The target is an NrtR DNA-binding winged helix domain-containing protein from Pseudomonadota.

Target sequence: MPVDELKNYSLAFDHEKIITAALHRLRQKTMYSLLPVYCLPETFTHGQLLEATEVILGQSIQRKSLIRRFEASGMFEDTGESVATGTRKARLWRRKPNVDFHFFSRNLLTD

Starting antibody Fv, numbered sequentially along each chain: VH: EVQLQESGAELMKPGASVKISCKATGYTFTKYDIEWIKQRPGHSLEWIGEIEVSDGDGYYNEKVKGKVTFTADASSNTAYMQLSSLTSEDSAVYYCAREDRHNAYWGQGTTLTVSS VL: DIELTQSPATLSVTPGDSVSLSCRASQSVLDELHWYQQKSHESPRLLIKYITESASGIPSRFSGSGSGTDFTLSINSVETEDFGVYFCQQQFLSPVTFGGGTKLDIK

Backbone model:
């Protein structure tokens, strides 16, 4: 359900605050993890992950920054397949089975 | 040893086009992006964009859309940046760079002077 | 565009002094904050990546710290070869941006 439609359900002021807080938490988690991957199909491209991440964050990020985090996570594998994206092909990826979800520290990729 | 060697200084007139080259040695050229950075005299560094060498896809700073085109030639291990419709504001040193997780490697810079 | 504000603009010191250079981002850049040194008529040289990680061959007197929007480059016991301009760079948000620089001069 779109966020704007939630407002139309006659939300009390307290309920609107709760929804706004949840969106803020989602955006914070998206900055420190690859959580947007759960919004994607089982197989996906780096471009799909970037788009989902940018939609959730509401701003553009560096593709290389996202790809570095993607590769560092160890959570994903190359399917060996590609999909057409206009005049080019993009590699398809999927989550590895039985790999723990990787959360970055509040300073991503630092320890 | 990773090295990036840029083409020599250019003196150009307004309205012309120029193509600056960046030859890479010491690594597998197609494994890394090439970034391009501008530095005008007395100014800081300005990111122009990058080319994903493996695919030929360019990613540009919005400020330079329509002015700059990136290309790469894997057979010669060389990346190119073309600037069109030159003005005096394009007078600068232009760097190519390649980075990885731990390090960054920069060309020596190409000085472009645009004067009438 | 993300602004990186460096201060001071110029810092005059005697060799042997220890100094701190500030970089403040207009919004969070996570850990994608890097430091470069540039000497007159030379290409930029990477010092520190990801706030704290020294690049290869960088003397241990250079160190970085900070988080989120406030970052510091520290030089412990400045040497004559350290004079030049220092830039911070963020690589999280598009476009990549650099700070205006801090010039480190001999007093």
């Amino acid at each position: 359900m779109p966020v704007d439609e939630l407002k139309n359900y006659s939300l009390a002021f307290d309920h609107e605050k709760i929804i706004t807080a949840a969106l803020h938490r989602l955006r914070q988690k998206t900055m420190y993890s690859l959580l947007p991957v759960y919004c994607l199909p089982e197989t996906f491209t780096h471009g799909q992950l970037l788009e989902a991440t940018e939609v959730i964050l509401g701003q553009s990020i560096q593709r290389k920054s996202l790809i570095r985090r993607f590769e560092a996570s160890g959570m994903f594998e190359d399917t060996g397949e590609s999909v057409a994206t206009g005049t080019r092909k993009a590699r398809l990826w999927r989550r590895k089975p039985n790999v723990d979800f990787h959360f970055f520290s509040r300073n991503l990729l630092t320890d | 040893e990773v090295q990036l060697q840029e083409s020599g200084a250019e003196l150009m007139k307004p309205g012309a086009s120029v193509k600056i080259s960046c030859k890479a040695t010491g690594y597998t050229f197609t494994k890394y992006d090439i970034e391009w950075i501008k530095q005008r005299p007395g100014h800081s560094l300005e990111w122009i964009g990058e080319i994903e060498v493996s695919d030929g896809d360019g990613y540009y700073n919005e400020k330079v859309k329509g002015k700059v085109t990136f290309t790469a030639d894997a057979s010669s291990n060389t990346a190119y940046m073309q600037l069109s419709s030159l003005t005096s504001e394009d007078s600068a040193v232009y760097y190519c760079a390649r980075e990885d997780r731990h390090n960054a490697y920069w060309g020596q810079g190409t000085t472009l002077t645009v004067s009438s | 565009d993300i602004e990186l504000t460096q201060s001071p603009a110029t810092l005059s010191v005697t060799p042997g002094d220890s100094v701190s250079l500030s970089c403040r981002a207009s919004q969070s850049v996570l850990d994608e904050l890097h430091w470069y040194q540039q000497k007159s008529h030379e290409s930029p040289r990477l010092l520190i990546k990801y706030i704290t990680e020294s690049a290869s061959g960088i003397p241990s007197r250079f160190s970085g710290s900070g988080s989120g929007t406030d970052f510091t480059l520290s030089i412990n016991s400045v040497e004559t070869e350290d004079f030049g301009v220092y830039f911070c760079q963020q690589q999280f948000l598009s476009p990549v941006t650099f700070g205006g620089g801090t010039k480190l001069d001999i007093k």

All structures and outcomes here are computed predictions, not measurements.

## Variant 1: VL 31, 94 and 96

Relative to the starting design, VL Asp31→Gln/Ser94→Arg/Val96→Leu is predicted to bind far worse. Originally, VL Asp31 rests against target Asn107. In CDR-L3, VL Ser94 hydrogen-bonds to target Gln62 and the backbone of Ser60 and Ile61, while VL Val96 touches target Gln62. The variant cannot be placed reliably, perhaps because the larger side chains crowd this target loop.

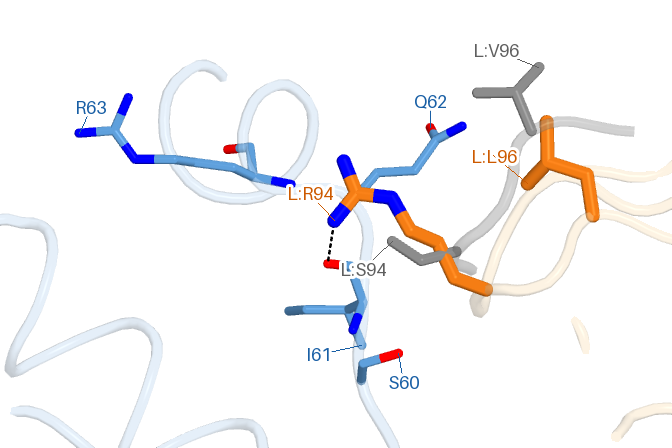
VL Ser94→Arg/Val96→Leu beside target Ser60 to Arg63, with old side chains gray, new ones orange and target residues blue. Each close-up shows one of several predicted models, with close polar atoms joined by dashes; the description keeps to bonds found in a majority of the models.

## Variant 2: VL 31 and 94

VL Asp31→Ser/Ser94→Ile greatly destabilizes the modelled complex. No dependable binding geometry emerges. Isoleucine lacks the hydroxyl of VL Ser94 and adds branched bulk beside the target backbone. That is a plausible cause, though shortening VL Asp31 next to target Asn107 may contribute.

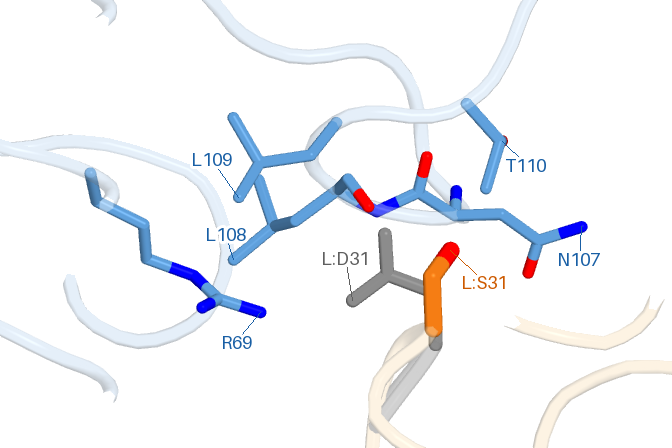
VL Asp31→Ser, overlaid on the starting pose, near target Arg69 and Asn107 to Thr110.

## Variant 3: VL 30 and 92

For VL Leu30→Gln/Phe92→Asp, the computed verdict is a large loss. In the current lead, VL Leu30 in CDR-L1 lies against target helix residues Met31 and Tyr32. VL Phe92 covers target Ile61 and pairs its backbone with target Gln62. The variant's placement is uncertain, but polar side chains probably suit this hydrophobic patch poorly.

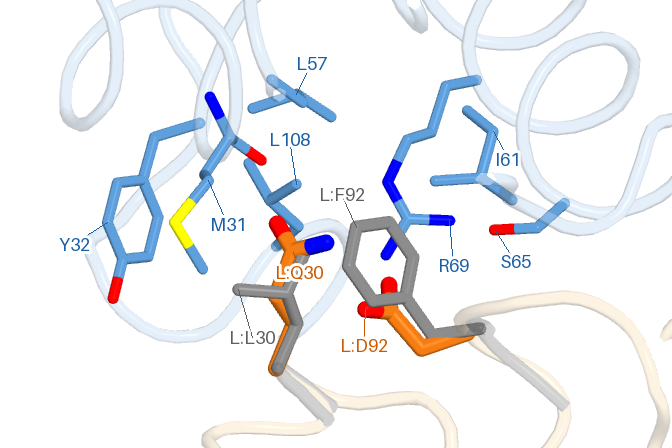
VL Leu30→Gln/Phe92→Asp, overlaid on the starting pose, with target Met31, Tyr32, Leu57 and Ile61.

## Variant 4: VL 30, 31 and 94

Compared with the current lead, VL Leu30→Gln/Asp31→Tyr/Ser94→Gly is expected to bind much more weakly. With no trustworthy pose, the cause can only be inferred. Glutamine again puts a polar group beside target Met31 and Tyr32, tyrosine adds bulk near target Asn107, and glycine removes a hydroxyl and may loosen CDR-L3.

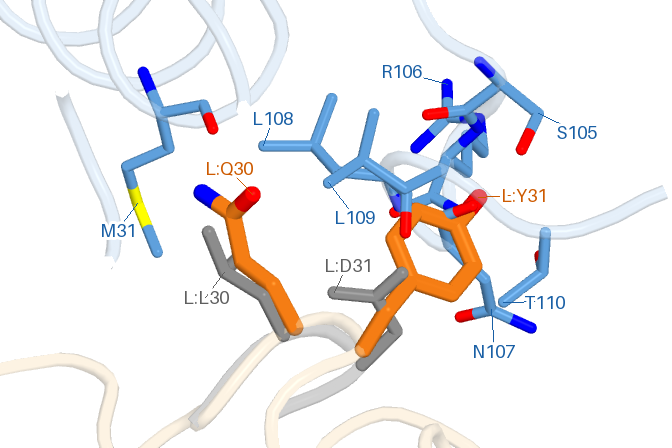
VL Leu30→Gln/Asp31→Tyr, superimposed on the starting pose, with target Met31 and Ser105 to Thr110.

## Variant 5: VH 52 and 57, VL 95

VH Glu52→Arg/VH Asp57→Asn/VL Pro95→Val strongly destabilizes the predicted complex. In CDR-H2 of the current lead, VH Glu52 forms a salt bridge with target Arg63, as VH Asp57 does with target Arg88. Reversing one charge and neutralizing the other likely weakens attraction to these arginines. VL Pro95 only grazes target Gln62 but may shape its own loop. The variant's orientation is unresolved.

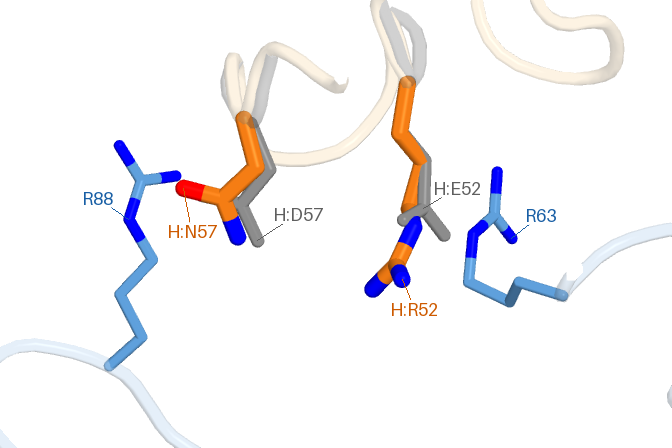
VH Glu52→Arg/Asp57→Asn, overlaid on the starting pose, facing target Arg63 and Arg88.

## Variant 6: VH 55 and 57, VL 32

The predicted verdict on VH Asp55→Tyr/VH Asp57→Glu/VL Glu32→Asp is a loss. Both VH aspartates contact target Arg88, while VL Glu32 hydrogen-bonds to target Ser65 and forms salt bridges with target Arg68 and Arg69. Swapping one acid for another changes reach, and tyrosine trades charge for bulk. Without a reliable pose, the contacts do not show which matters.

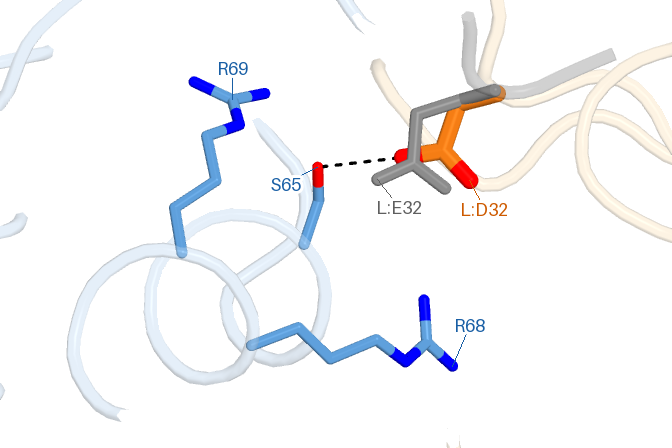
VL Glu32→Asp beside target Ser65, Arg68 and Arg69.

## Variant 7: VL 28 and 93

Relative to the current lead, VL Ser28→Ala/Leu93→Tyr is predicted to bind far better. VL Leu93 touches target Gln59, whereas the tyrosine reaches target Ile61 too. VL Ala28, like the serine, hardly meets the target.

Elsewhere, target Arg68 gains a salt bridge from VL Asp31 and packing from VL Tyr50, although the positive VH Arg101 is now close to it. Broader coverage of the target loop by the ring is a likely explanation, but neither mutation is tested alone. Both carry forward into the new lead.

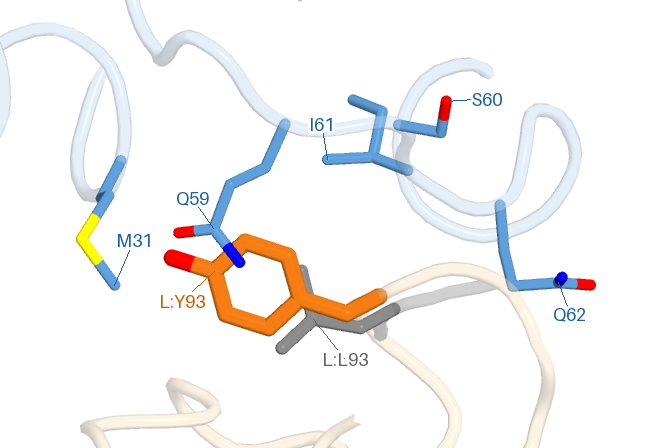
VL Leu93→Tyr with target Met31 and Gln59 to Gln62.

## Variant 8: VH 33 and 99

VH Asp33→Asn/Glu99→Gly sharply destabilizes the computed complex. VH Asp33 in CDR-H1 pairs with target Arg63, and VH Glu99 in CDR-H3 with target Lys64. Neither replacement holds a lasting contact, and VH Glu50 also loses its salt bridge to target Arg63. New packing by VH Arg101 against target Lys64 and Arg68 does not compensate, suggesting that this basic helix needs acidic partners.

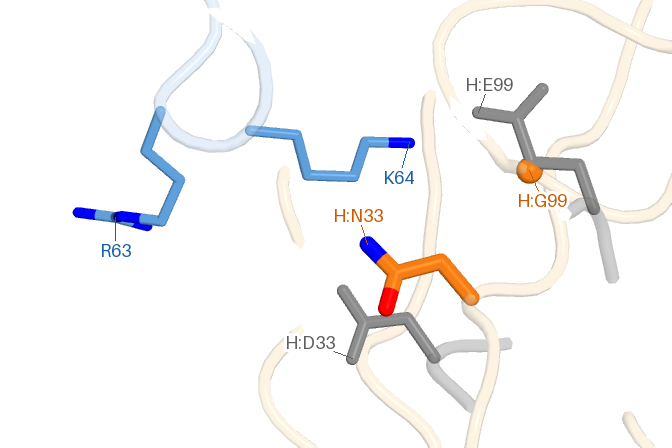
VH Asp33→Asn/Glu99→Gly opposite target Arg63 and Lys64.

## Variant 9: VL 50 and 93

For VL Tyr50→Asn/Tyr93→Thr, the modelled verdict is a heavy loss. In the current lead, VL Tyr50 in CDR-L2 lies against target Arg68, and VL Tyr93 covers target Gln59 and Ile61. The variant finds no convincing placement, possibly because short polar side chains cannot fill the space the rings leave.

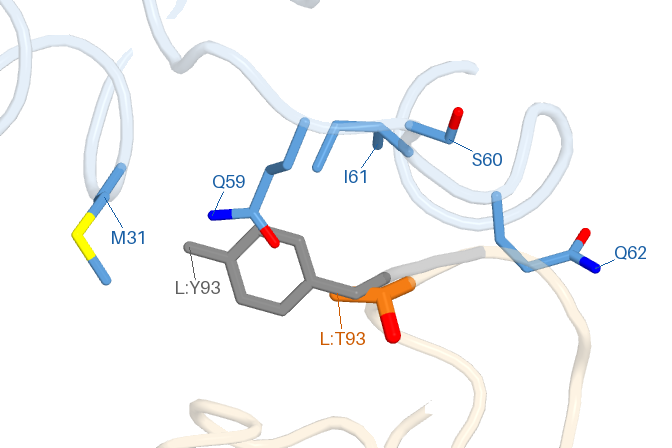
VL Tyr93→Thr with target Met31 and Gln59 to Gln62.

## Variant 10: VH 101, VL 30

Against the current lead, VH Arg101→His/VL Leu30→Met is expected to bind about the same. Methionine keeps the leucine's contacts with target Met31, Tyr32, Arg69 and Leu109, so this patch seems to accept different hydrophobic shapes. VH His101 only brushes target Arg68, and removing the close like charge brings no evident net benefit. Neither mutation is kept.

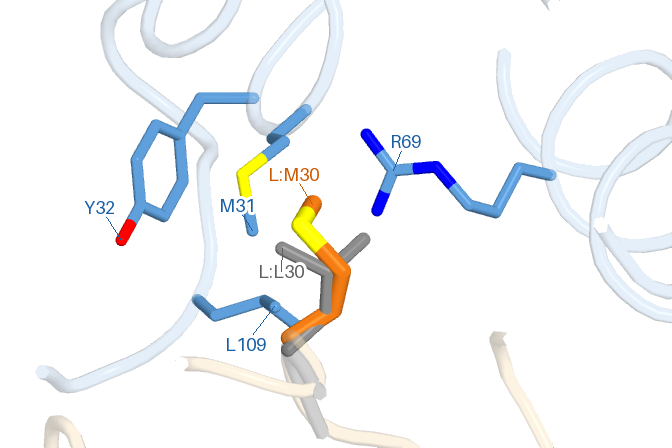
VL Leu30→Met among target Met31, Tyr32, Arg69 and Leu109.

## Variant 11: VL 32 and 93

VL Glu32→Leu/Tyr93→Phe leaves the predicted stability of the complex essentially unchanged. VL Phe93 still covers target Gln59 and Ile61 and adds target Met31, suggesting that the ring matters more than the hydroxyl. VL Leu32 stays against target Ser65 but gives up the hydrogen bond to it and the salt bridge to target Arg68. That arginine also loses its interactions with VL Asp31 and VL Tyr50 and pairs with VH Glu99. These shifts may cancel, and the current lead stays.

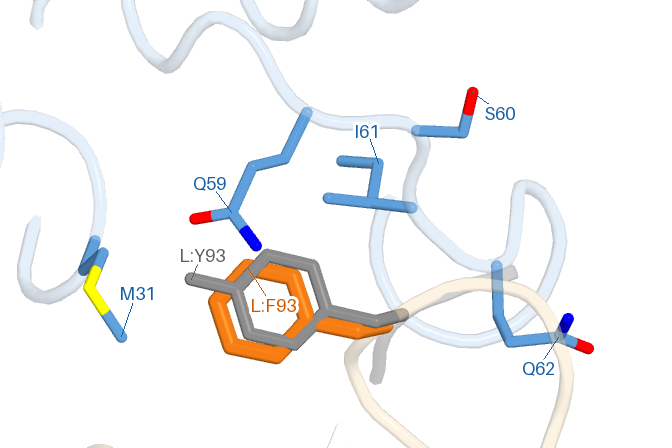
VL Tyr93→Phe near target Met31, Gln59 and Ile61.

## Variant 12: VH 50 and 99, VL 30

The computed verdict on VH Glu50→Ala/VH Glu99→Leu/VL Leu30→Thr is a large loss. Both glutamates form salt bridges with target Lys64, and VH Glu50 also engages target Arg63. No pose is well supported. The mutations probably leave these charges short of partners while shrinking the hydrophobic cover over target Met31 and Tyr32.

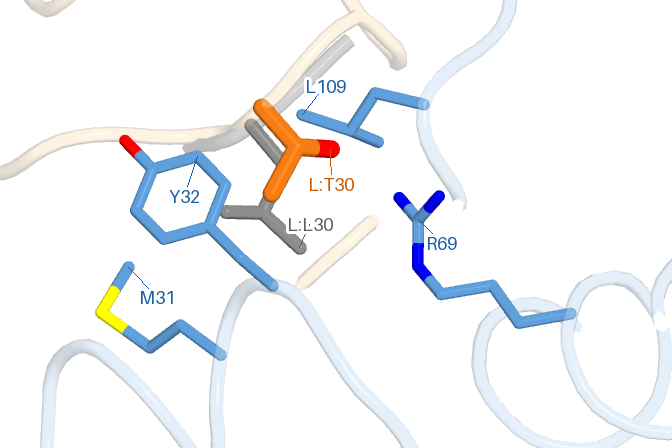
VL Leu30→Thr, overlaid on the current lead's pose, with target Met31, Tyr32, Arg69 and Leu109.

## Variant 13: VL 50 and 94

Relative to the current lead, VL Tyr50→Arg/Ser94→Glu is predicted to bind far worse. VL Arg50 replaces aromatic packing against target Arg68 with a nearby positive charge. VL Glu94 keeps hydrogen bonds to target Ser60 and Gln62 but loses the one to the backbone of target Ile61. Repulsion and a poorer fit along the loop could both contribute.

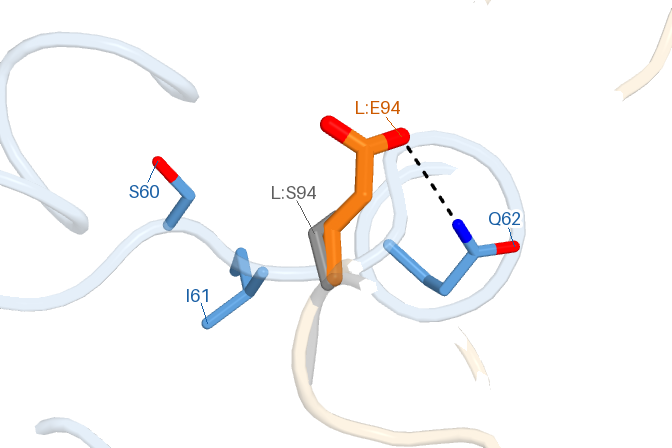
VL Ser94→Glu alongside target Ser60, Ile61 and Gln62.

## Variant 14: VH 56, VL 31 and 32

VH Gly56→Leu/VL Asp31→Pro/VL Glu32→Arg greatly destabilizes the modelled complex. Both VL acids pair with target Arg68 in the current lead, while VH Gly56 scarcely reaches target Arg88. The new contacts are uncertain, but arginine may repel the target's basic helix, and adding proline or replacing glycine may distort the antibody loops.

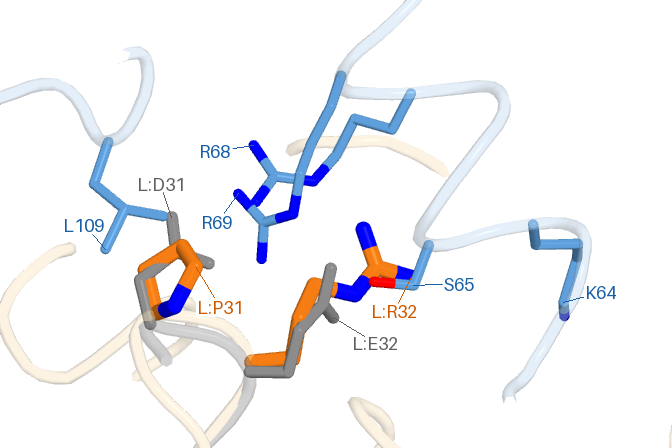
VL Asp31→Pro/Glu32→Arg, superimposed on the current lead's pose, near target Lys64, Ser65, Arg68 and Arg69.

## Variant 15: VH 57, VL 30 and 31

For VH Asp57→Glu/VL Leu30→Ile/VL Asp31→Asn, the predicted verdict is a gain. VH Glu57 preserves the packing and salt bridge with target Arg88, and VL Ile30 touches the same residues as the leucine. VL Asn31 exchanges a salt bridge with target Arg68 for packing against target Leu109, and VH Arg101 no longer holds its charge close to target Arg68. The benefit may reflect a subtly better fit, with no single mutation isolated. This variant becomes the current lead.

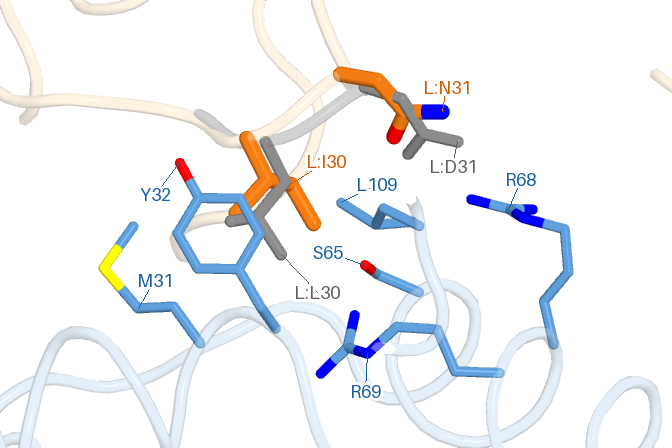
VL Leu30→Ile/Asp31→Asn with target Met31, Tyr32, Arg68, Arg69 and Leu109.

## Variant 16: VH 56 and 59, VL 94

Compared with the current lead, VH Gly56→Val/VH Tyr59→Gly/VL Ser94→Leu is expected to bind much more weakly. It removes the VH Tyr59 ring that rests on target Arg63, adds bulk near target Arg88, and puts leucine where VL Ser94 hydrogen-bonds along target Ser60 to Gln62. Any of these could explain why no clear binding mode emerges.

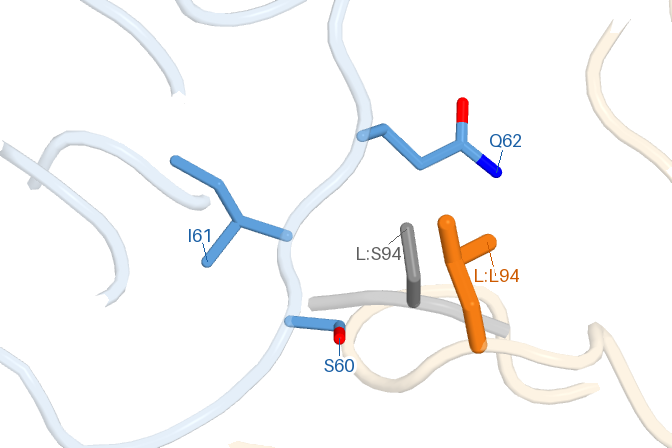
VL Ser94→Leu alongside target Ser60, Ile61 and Gln62.

## Variant 17: VH 55, VL 91

VH Asp55→Trp/VL Gln91→Arg stabilizes the predicted complex. Where VH Asp55 makes only glancing contact with target Arg88, tryptophan lies against target strand residues Arg88 and Lys89, whose long side chains offer a good surface for a flat ring.

VL Gln91 only skims the target, but its replacement brings a positive charge near target Lys64, and framework residue VL Lys49 now sits near target Arg68. Salt bridges from VH Glu35 to target Lys64 and from VL Glu32 to target Arg68 disappear. The new packing may outweigh these apparent costs, although the mutations are not tested separately. Both join the current lead.

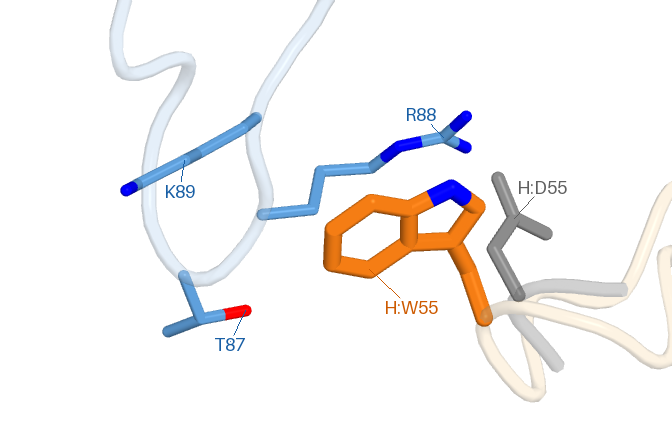
VH Asp55→Trp beside target Thr87, Arg88 and Lys89.

## Variant 18: VH 55 and 99, VL 92

The computed verdict on VH Trp55→Glu/VH Glu99→Trp/VL Phe92→His is a large loss. The variant removes the ring against target Arg88 and Lys89, along with an acid that bridges target Lys64 and Arg68. It also puts a more polar ring where VL Phe92 meets target Met31, Leu57 and Ile61. Each change could hurt, and no reliable pose distinguishes them.

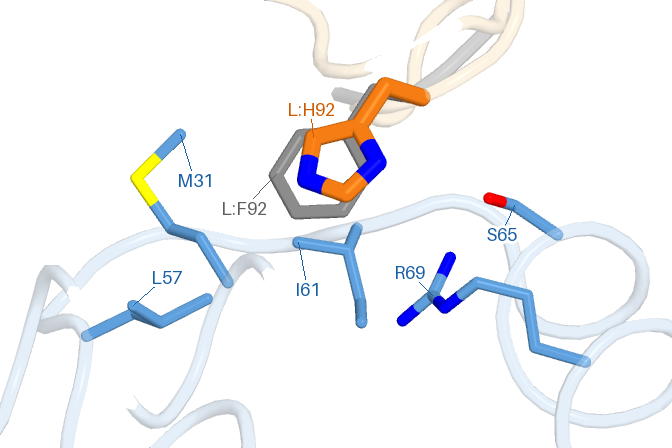
VL Phe92→His, overlaid on the current lead's pose, near target Met31, Leu57 and Ile61.

## Best design

Variant 17 is the overall best and is predicted to bind far better than the start. It carries VH Asp55→Trp/Asp57→Glu and VL Ser28→Ala/Leu30→Ile/Asp31→Asn/Gln91→Arg/Leu93→Tyr.

Final sequence: VH: EVQLQESGAELMKPGASVKISCKATGYTFTKYDIEWIKQRPGHSLEWIGEIEVSWGEGYYNEKVKGKVTFTADASSNTAYMQLSSLTSEDSAVYYCAREDRHNAYWGQGTTLTVSS VL: DIELTQSPATLSVTPGDSVSLSCRASQAVINELHWYQQKSHESPRLLIKYITESASGIPSRFSGSGSGTDFTLSINSVETEDFGVYFCQQRFYSPVTFGGGTKLDIK

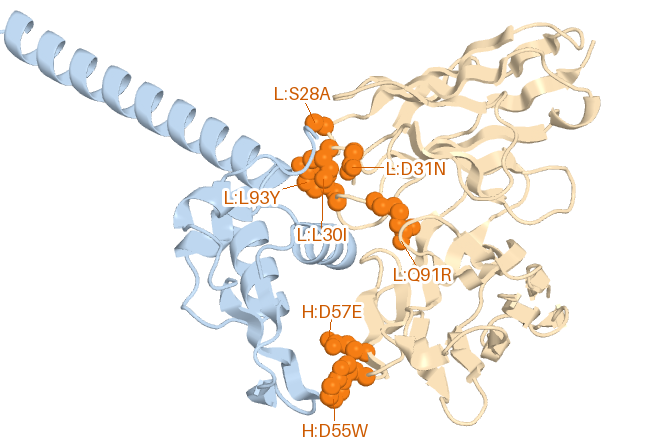
The final complex, with the target pale blue, the antibody pale orange and side chains that differ from the start as orange spheres.

## What the target wants

The predictions favor acidic VH residues facing the target's positive charges. VH Asp33, Glu50, Glu52 and Glu99 together engage target Arg63, Lys64 and Arg68, and an acid at VH 57 pairs with target Arg88. Aromatic side chains complement them: VH Trp55 on target Arg88 and Lys89, VH Tyr59 on target Arg63, and VL Tyr50 at target Arg68.

On VL, they favor leucine, isoleucine or methionine at position 30 against target Met31 and Tyr32. Along target Gln59 to Gln62, they favor VL Phe92, tyrosine or phenylalanine at VL 93, and the small, hydrogen-bonding VL Ser94. Acids at VL 31 and 32 appear less essential, since asparagine and leucine respectively are tolerated.

The predictions argue against replacing VL Ser94 or VH Glu99, stripping the other acids around target Arg63 and Lys64, putting polar residues at VL 30 or 92, and removing the interface's aromatic rings. Every variant combines mutations, so these preferences are inferred from patterns, and are firmest where several variants agree.